The site on bacterial spermidine acetyltransferase posed a problem of mixed chemistry. A largely helical surface presented small aliphatic side chains and aromatic rings among basic and acidic groups, so a binder had to cover nonpolar atoms while accommodating the charges beside them.

Target sequence: MTIALREINRDNWRECIRLQVAPEQEHFVASNVYSLAQAKAQPECVPLAVYANAQMVGFVMYALDADEHKYWIYRLMIAAPFQGQGYGRAAMQEVLELLRDKPDCLEVVISYETDNTAAARLYASVGFCATGEIIDGEVVARLRLTP

The starting design was a helical minibinder of 79 residues: SEEEEKEKLEEELQAKLEKIADKVLTDPPKSQKQFRKAFLKFEKDAKKVIEGYADKLESDDIKEVMINAFVDVYKRKAQ

A model of the two together, with the target as the first chain:
Amino acid sequence: MTIALREINRDNWRECIRLQVAPEQEHFVASNVYSLAQAKAQPECVPLAVYANAQMVGFVMYALDADEHKYWIYRLMIAAPFQGQGYGRAAMQEVLELLRDKPDCLEVVISYETDNTAAARLYASVGFCATGEIIDGEVVARLRLTP
Amino acid sequence: SEEEEKEKLEEELQAKLEKIADKVLTDPPKSQKQFRKAFLKFEKDAKKVIEGYADKLESDDIKEVMINAFVDVYKRKAQ
């Protein structure tokens, strides 16, 4: 089983917008419709589909944030039928490897709702550390990418 | 033709949705975080208009028109 990140394009964007988390998770994660609108409006956003082999299972979006001038992961979701199989952790590891290859990326930033304990555990497990910063009610965590 | 009728329906829908987007987006638009809040309100306010097209256009085509309408208004106000 191989996790790959692929461009969103004419051939796969409709499949991407059909991906949904479980109904009880919807308040933690922006829809893919919204995220693709954001990427279309904000060219610094890099939207990517998460594939397990030939199957689209999720979505991730990163950006060089214009205000902070640091790379942020703005979105990570795995569609409900594909959850519980380690795909979220593997997708995070893939996007971090991609960002490690960027010469101007020394740190990655992420945020999550204070009550989203599953996200907190996932991000800590791949090396993000909560900093005590709160932005718009969300916990901010950072990961240094050392040479 | 069927393609011409679809294009006309999409243009009609986009015009209606742009009016809704105009009401929810500030002028000029603020940061990316306010973009999310405005988009969510846009989706909520657009619900009845979209229901009027549900039997005439495919759901994915409606979503594409929604994205284009919101983004076009956003970009116009950001200029």
């Amino acid at each position: 089983m191989t996790i790959a990140l692929r461009e969103i394009n004419r051939d796969n964007w409709r499949e991407c917008i059909r991906l949904q988390v479980a109904p009880e998770q919807e308040h933690f994660v922006a829809s893919n419709v919204y995220s693709l609108a954001q990427a279309k409006a904000q060219p610094e956003c890099v939207p990517l589909a998460v594939y397990a082999n030939a199957q689209m299972v999720g979505f991730v979006m990163y950006a060089l944030d214009a205000d902070e001038h640091k790379y942020w992961i703005y979105r990570l979701m795995i569609a409900a039928p594909f959850q519980g199989q380690g795909y979220g952790r593997a997708a995070m590891q893939e996007v971090l490897e991609l960002l490690r290859d960027k010469p101007d990326c020394l740190e990655v930033v992420i945020s999550y709702e204070t009550d989203n304990t599953a996200a907190a555990r996932l991000y800590a497990s791949v090396g993000f550390c909560a900093t005590g910063e709160i932005i718009d009610g969300e916990v901010v965590a950072r990961l240094r990418l050392t040479p | 033709s069927e393609e011409e009728e679809k294009e006309k329906l999409e243009e009609e829908l986009q015009a209606k949705l742009e009016k809704i987007a105009d009401k929810v987006l500030t002028d000029p638009p603020k940061s990316q975080k306010q973009f999310r809040k405005a988009f969510l309100k846009f989706e909520k306010d657009a619900k009845k208009v979209i229901e009027g097209y549900a039997d005439k256009l495919e759901s994915d085509d409606i979503k594409e028109v929604m994205i284009n309408a919101f983004v076009d208004v956003y970009k116009r106000k950001a200029q």

Its second and third helices faced the target. At each step a script edited the best design so far, called the incumbent. All structures were predicted, and every outcome came from comparing computed interfaces rather than from measurement.

## Step 1: Gln32Arg and Lys75Leu

Gln32Arg and Lys75Leu together improved predicted binding, and both were carried forward. In helix 2, Gln32 had hydrogen-bonded to the target's Tyr74 and rested against it. Arginine still lay on that ring, reached the target's Trp72 and formed a salt bridge with its Asp65. Position 75, in helix 3, only grazed the target before and after, while the binder's Lys63 gained contact with target Val33. Arginine suits an acid flanked by aromatic rings and seemed the likelier contributor, although neither edit was tested alone.

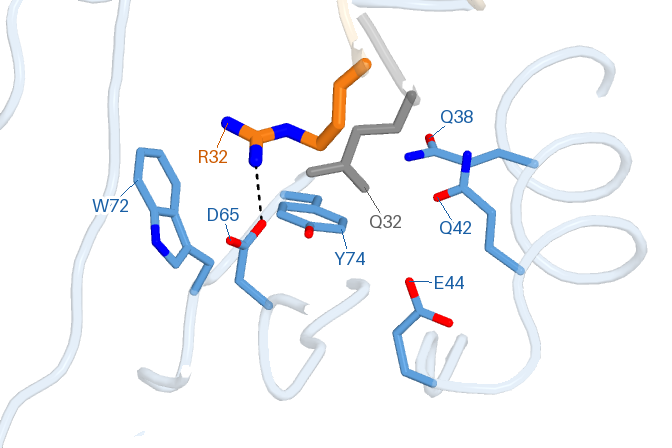
Gln32Arg, with the old side chain gray, the new one orange, and target residues including Asp65, Trp72 and Tyr74 blue. Dashes in these pictures mark polar contacts in a single prediction; the text counts only contacts that most of the models share.

## Step 2: Phe39Ile and Asn68Asp

With Phe39Ile and Asn68Asp, the modelled interface deteriorated sharply. Phe39, in helix 2, had covered the target's Val33, Tyr34 and Ala37, whereas isoleucine met Ala30 and Tyr34. Asp68, in helix 3, lost the hydrogen bond that asparagine had made to target Lys40, despite its complementary charge. The binder shifted, gaining some polar contacts but losing packing at its Lys33, Phe35 and Arg36. Either edit could have caused the movement.

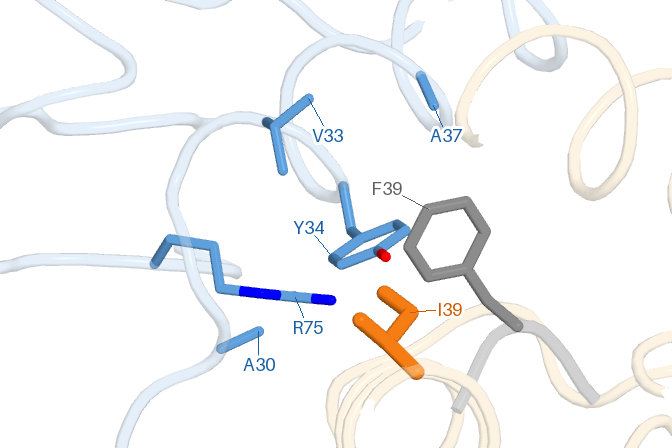
Phe39Ile beside target Ala30, Val33, Tyr34 and Ala37.

## Step 3: Arg32Lys and Ile67Leu

The pair Arg32Lys and Ile67Leu was strongly disfavored by the calculation, which could no longer place the binder reliably. Lysine kept the charge that had paired with target Asp65 but lacked arginine's flat guanidinium group. Leucine moved the branch point of a helix 3 side chain that had fitted against target Val33 and Ala37. Shape apparently mattered at one or both positions.

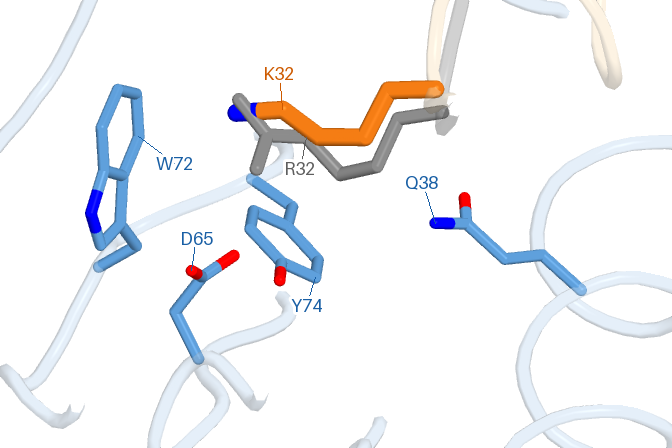
Arg32Lys, superposed on the incumbent, with target Asp65, Trp72 and Tyr74.

## Step 4: Phe35Ile

Phe35Ile gave much lower predicted affinity. The phenyl ring had projected from helix 2 onto the target's Tyr34, Gln38 and Ala41, spanning successive helical turns. With isoleucine, no dependable binding arrangement emerged. Hydrophobicity alone seemed insufficient here, probably because a shorter, branched side chain could not cover the same surface.

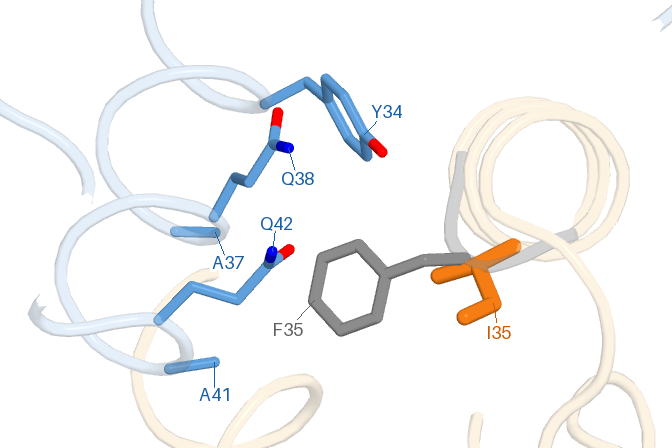
Phe35Ile facing target Tyr34, Gln38 and Ala41.

## Step 5: Asp61Ser

Asp61Ser was predicted to be severely damaging. The aspartate, in helix 3, had formed a salt bridge with target Arg14, an interaction that a short, neutral serine could not reproduce. The binder's position became uncertain, suggesting that this charge pair helped to locate the helix.

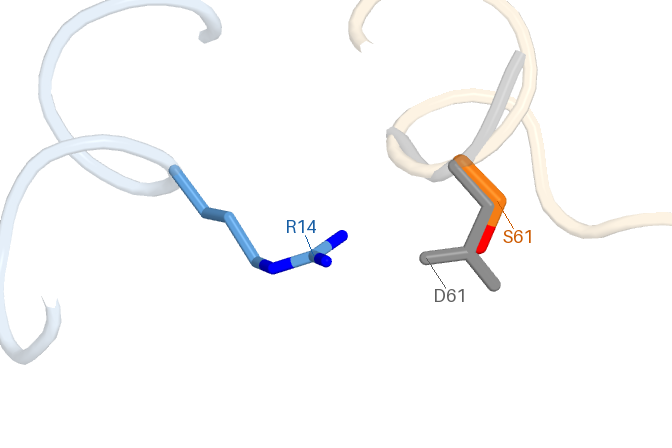
Asp61Ser, superposed on the incumbent, with target Arg14.

## Step 6: Arg36Tyr

Arg36Tyr greatly improved the modelled interface and became part of the incumbent. Both side chains reached from helix 2 to the target's Ala30 and Tyr34, so the partners stayed the same. An aromatic ring plausibly matched this methyl group and neighboring ring better than a flexible cation, which is costly to remove from water. The binder's Lys6 also came close to target Arg14, a meeting of like charges that did not cancel the gain.

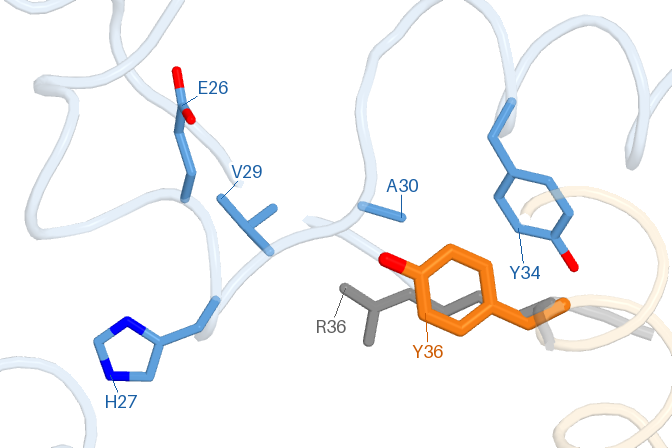
Arg36Tyr near target Val29, Ala30 and Tyr34.

## Step 7: Asp61Gln

After Asp61Gln, predicted binding was greatly reduced. The salt bridge to target Arg14 disappeared, and glutamine found no lasting partner. The binder's Lys6 no longer approached that arginine, but any relief of repulsion failed to compensate. A longer neutral residue had thus failed as serine had, pointing to a need for the negative charge.

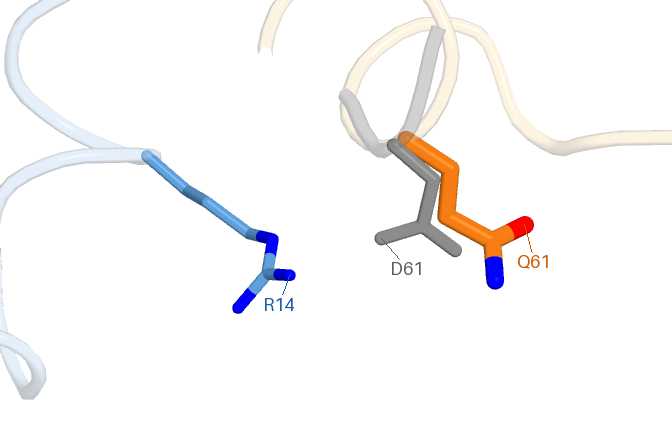
Asp61Gln opposite target Arg14.

## Step 8: Tyr36Ser and Asp61Asn

Combining Tyr36Ser with Asp61Asn lowered predicted affinity steeply and left the complex ill defined. Serine removed the ring that had covered target Ala30 and Tyr34, while asparagine preserved aspartate's approximate shape without its charge toward target Arg14. Both losses were plausible causes, and their shares could not be separated.

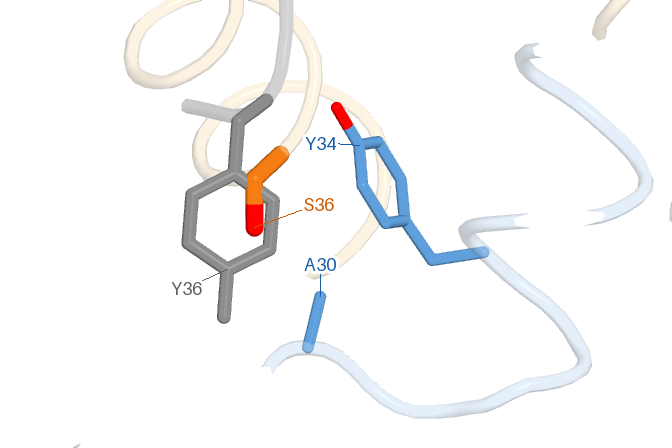
Tyr36Ser beside target Ala30 and Tyr34.

## Step 9: Arg32Tyr and Phe39Asn

Arg32Tyr with Phe39Asn was heavily disfavored, and the calculation yielded no trustworthy orientation. Tyrosine could not replace arginine's salt bridge to target Asp65. Asparagine offered a small polar amide where phenylalanine had covered target Val33, Tyr34 and Ala37. Helix 2 may therefore have lost an ionic and a nonpolar attachment at once.

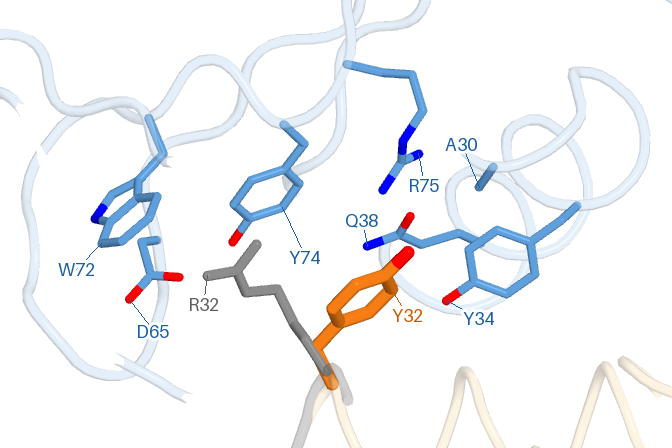
Arg32Tyr, superposed on the incumbent, near target Asp65, Trp72 and Tyr74.

## Step 10: Arg32Asp

Arg32Asp reduced predicted binding. Aspartate gave up the salt bridge to target Asp65 and the contact with target Tyr74, forming a hydrogen bond to target Gln42 instead. That alternative partner may explain why reversing the charge near an acid was not more costly.

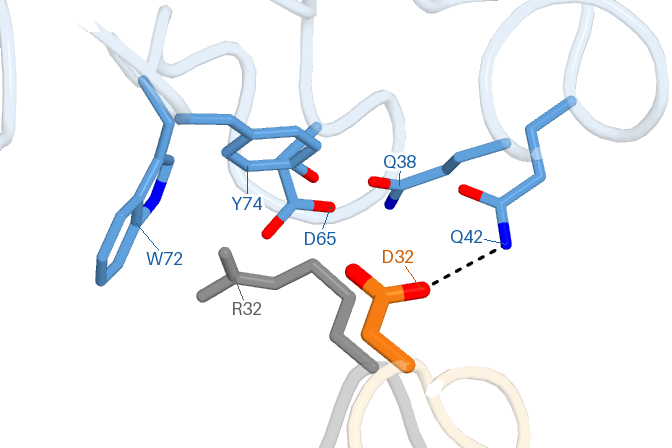
Arg32Asp among target Gln42, Asp65 and Tyr74.

## Step 11: Thr26Ala and Glu64Gly

Thr26Ala and Glu64Gly were jointly predicted to be advantageous, and the incumbent acquired both. Position 26 lay in a loop and made no persistent target contact with either residue. In helix 3, Glu64 had leaned on target Trp13 and formed a salt bridge with target Arg14, whereas glycine merely brushed Trp13. These contacts did not explain the gain. They did suggest that this salt bridge was dispensable while the binder's Asp61 still engaged the same arginine.

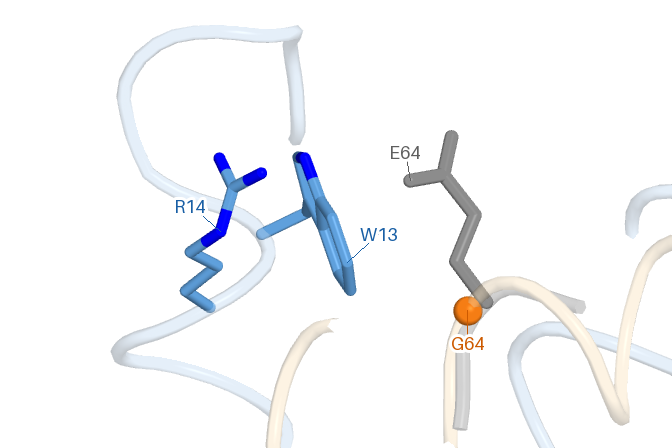
Glu64Gly next to target Trp13 and Arg14.

## Step 12: Lys8Arg and Tyr36Arg

With Lys8Arg and Tyr36Arg, predicted affinity was lower. Position 8, in helix 1, had no regular target partner in either form, and the restored Arg36 still touched target Ala30 and Tyr34. Since the opposite edit had been favored on its own in step 6, loss of the tyrosine ring was the more probable cause.

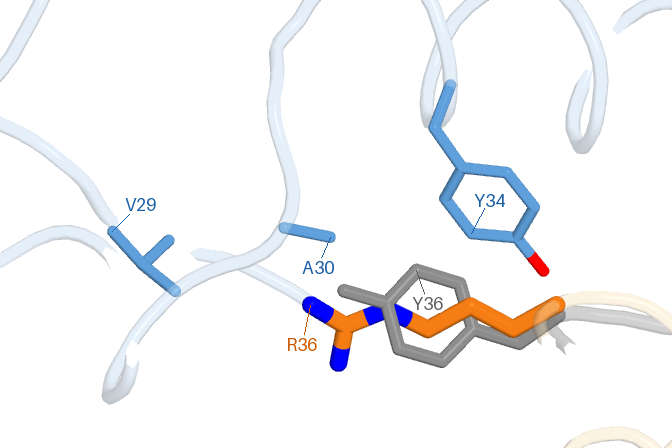
Tyr36Arg near target Val29, Ala30 and Tyr34.

## Step 13: Val71Tyr

Val71Tyr made the modelled interface deteriorate severely. Valine had nestled between helix 3 and the target's Ala37, Lys40 and Ala41, and the variant could not be positioned with confidence. Alanines allow a neighboring helix to approach closely, which probably left too little room for a tyrosine ring.

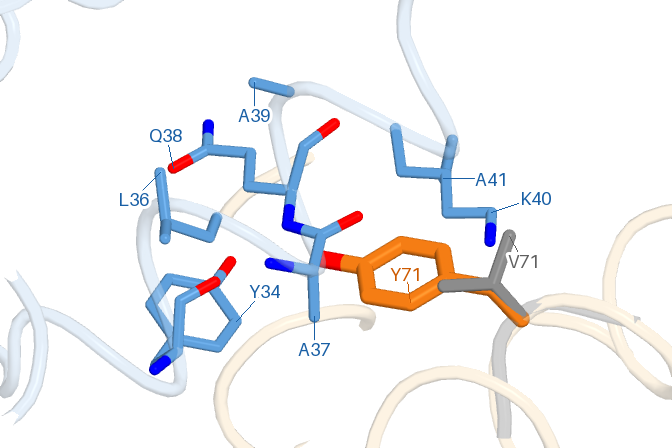
Val71Tyr, superposed on the incumbent, with target Ala37, Lys40 and Ala41.

## Step 14: Tyr36Trp

Tyr36Trp was disfavored by the calculation. Tryptophan remained against target Tyr34 but lost the contact with target Ala30. The larger indole apparently fitted less well across the two residues, so additional aromatic surface was no advantage in itself.

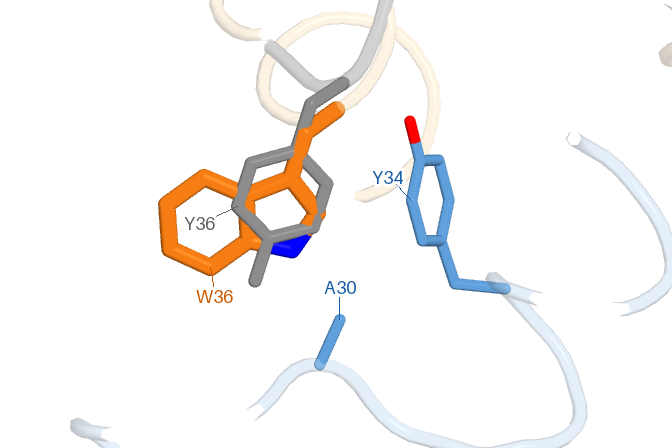
Tyr36Trp facing target Ala30 and Tyr34.

## Step 15: Tyr74Ser

Tyr74Ser in the binder sharply reduced predicted binding. This tyrosine, near the end of helix 3, had lain against target Ala41, and with serine the mode of association was unresolved. The effect was large for so modest a contact. The ring may have sheltered the edge of the nonpolar patch shared by the binder's Phe35 and Val71.

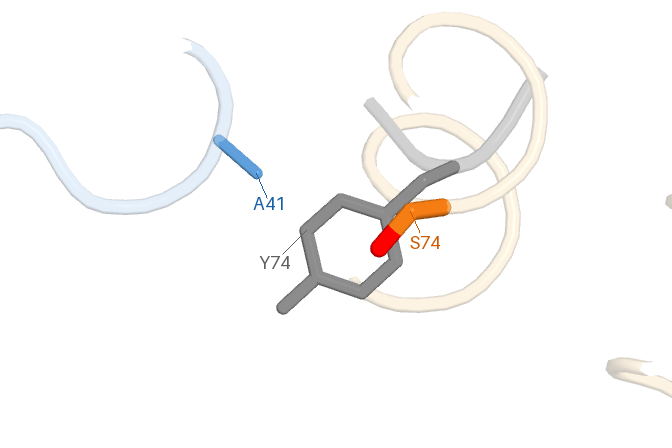
The binder's Tyr74Ser edit beside target Ala41.

## Step 16: Phe39Asp

For Phe39Asp, predicted affinity was far lower, and no credible placement was found. The edit replaced the ring covering target Val33, Tyr34 and Ala37 with a short carboxylate, presumably sacrificing packing while introducing a charge that was hard to bury. Unlike steps 2 and 9, this step isolated position 39.

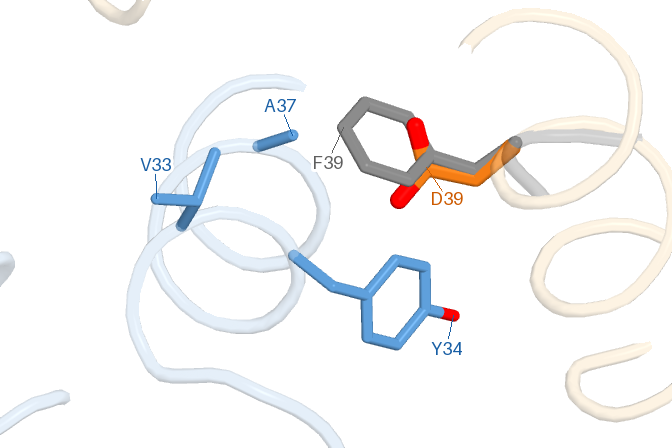
Phe39Asp, superposed on the incumbent, with target Val33, Tyr34 and Ala37.

## Step 17: Lys63Met and Leu75Ile

Together, Lys63Met and Leu75Ile were predicted to be highly damaging. Lys63, in helix 3, had touched target Ile17 and Val33, as lysine's methylene chain can, but methionine retained only Ile17. Isoleucine lost leucine's glancing contact with target Ala41, and the binder's Asp60 ceased to rest against target Arg18. Packing seemed to loosen along the helix, although neither edit could be blamed individually.

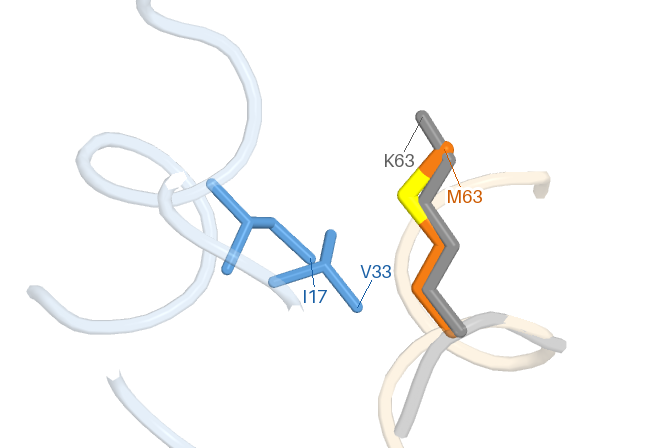
Lys63Met near target Ile17 and Val33.

## Step 18: Asp60Gly and Tyr74Pro

Asp60Gly and Tyr74Pro greatly reduced predicted binding and left the binder's location in doubt. Asp60 had contacted target Arg14 and Arg18, forming a salt bridge with the latter, while the binder's Tyr74 had covered target Ala41. Besides removing those side chains, glycine and proline both tend to destabilize helices, so helix 3 itself may have suffered.

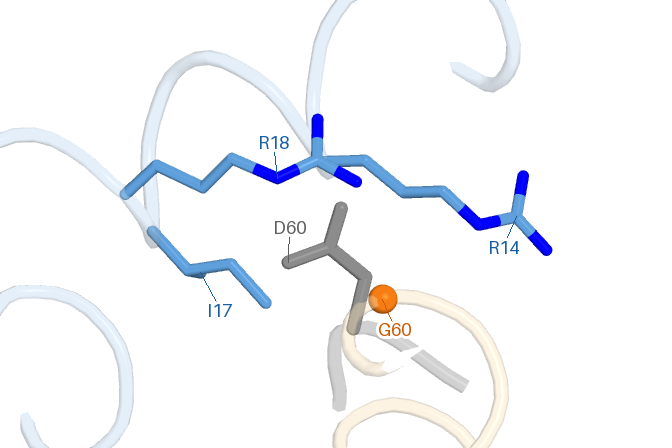
Asp60Gly beside target Arg14, Ile17 and Arg18.

## The resulting design

The best design was the incumbent from step 11, which carried Thr26Ala, Gln32Arg, Arg36Tyr, Glu64Gly and Lys75Leu. Its interface was modelled with confidence, and its predicted binding was much improved over the start.

Final sequence: SEEEEKEKLEEELQAKLEKIADKVLADPPKSRKQFYKAFLKFEKDAKKVIEGYADKLESDDIKGVMINAFVDVYLRKAQ

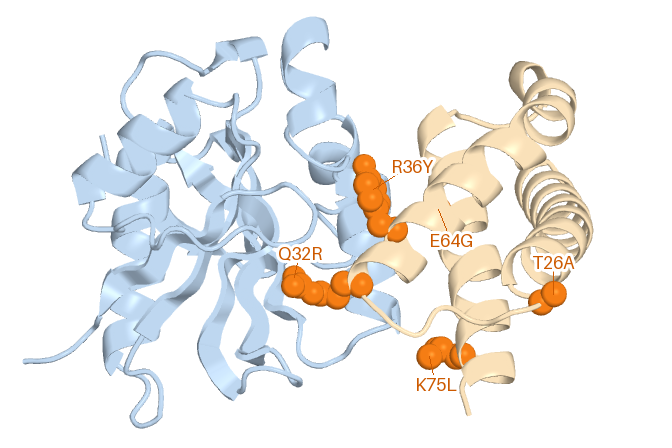
The whole final complex, with the target pale blue, the binder pale orange and the side chains that differ from the start as orange spheres.

The predictions favored a closely fitted nonpolar cover over the target's surface from Ala30 to Ala41. On the binder, this meant phenylalanines at 35 and 39, tyrosines at 36 and 74, and a compact valine at 71. Around that cover they favored complementary charges, with arginine at 32 for target Asp65 and aspartate at 61 for target Arg14. The binder's Asp60, Lys63, Ile67 and Asn68 also appeared worth retaining, although each was changed only alongside another edit, whereas Glu64 could be spared.

The calculations argued against neutralizing position 61, reversing the charge at 32, replacing the interface rings with smaller side chains, or adding bulk at 36 or 71. Even substitutions within a chemical class were disfavored, suggesting that this site required a match of shape as well as of charge and hydrophobicity.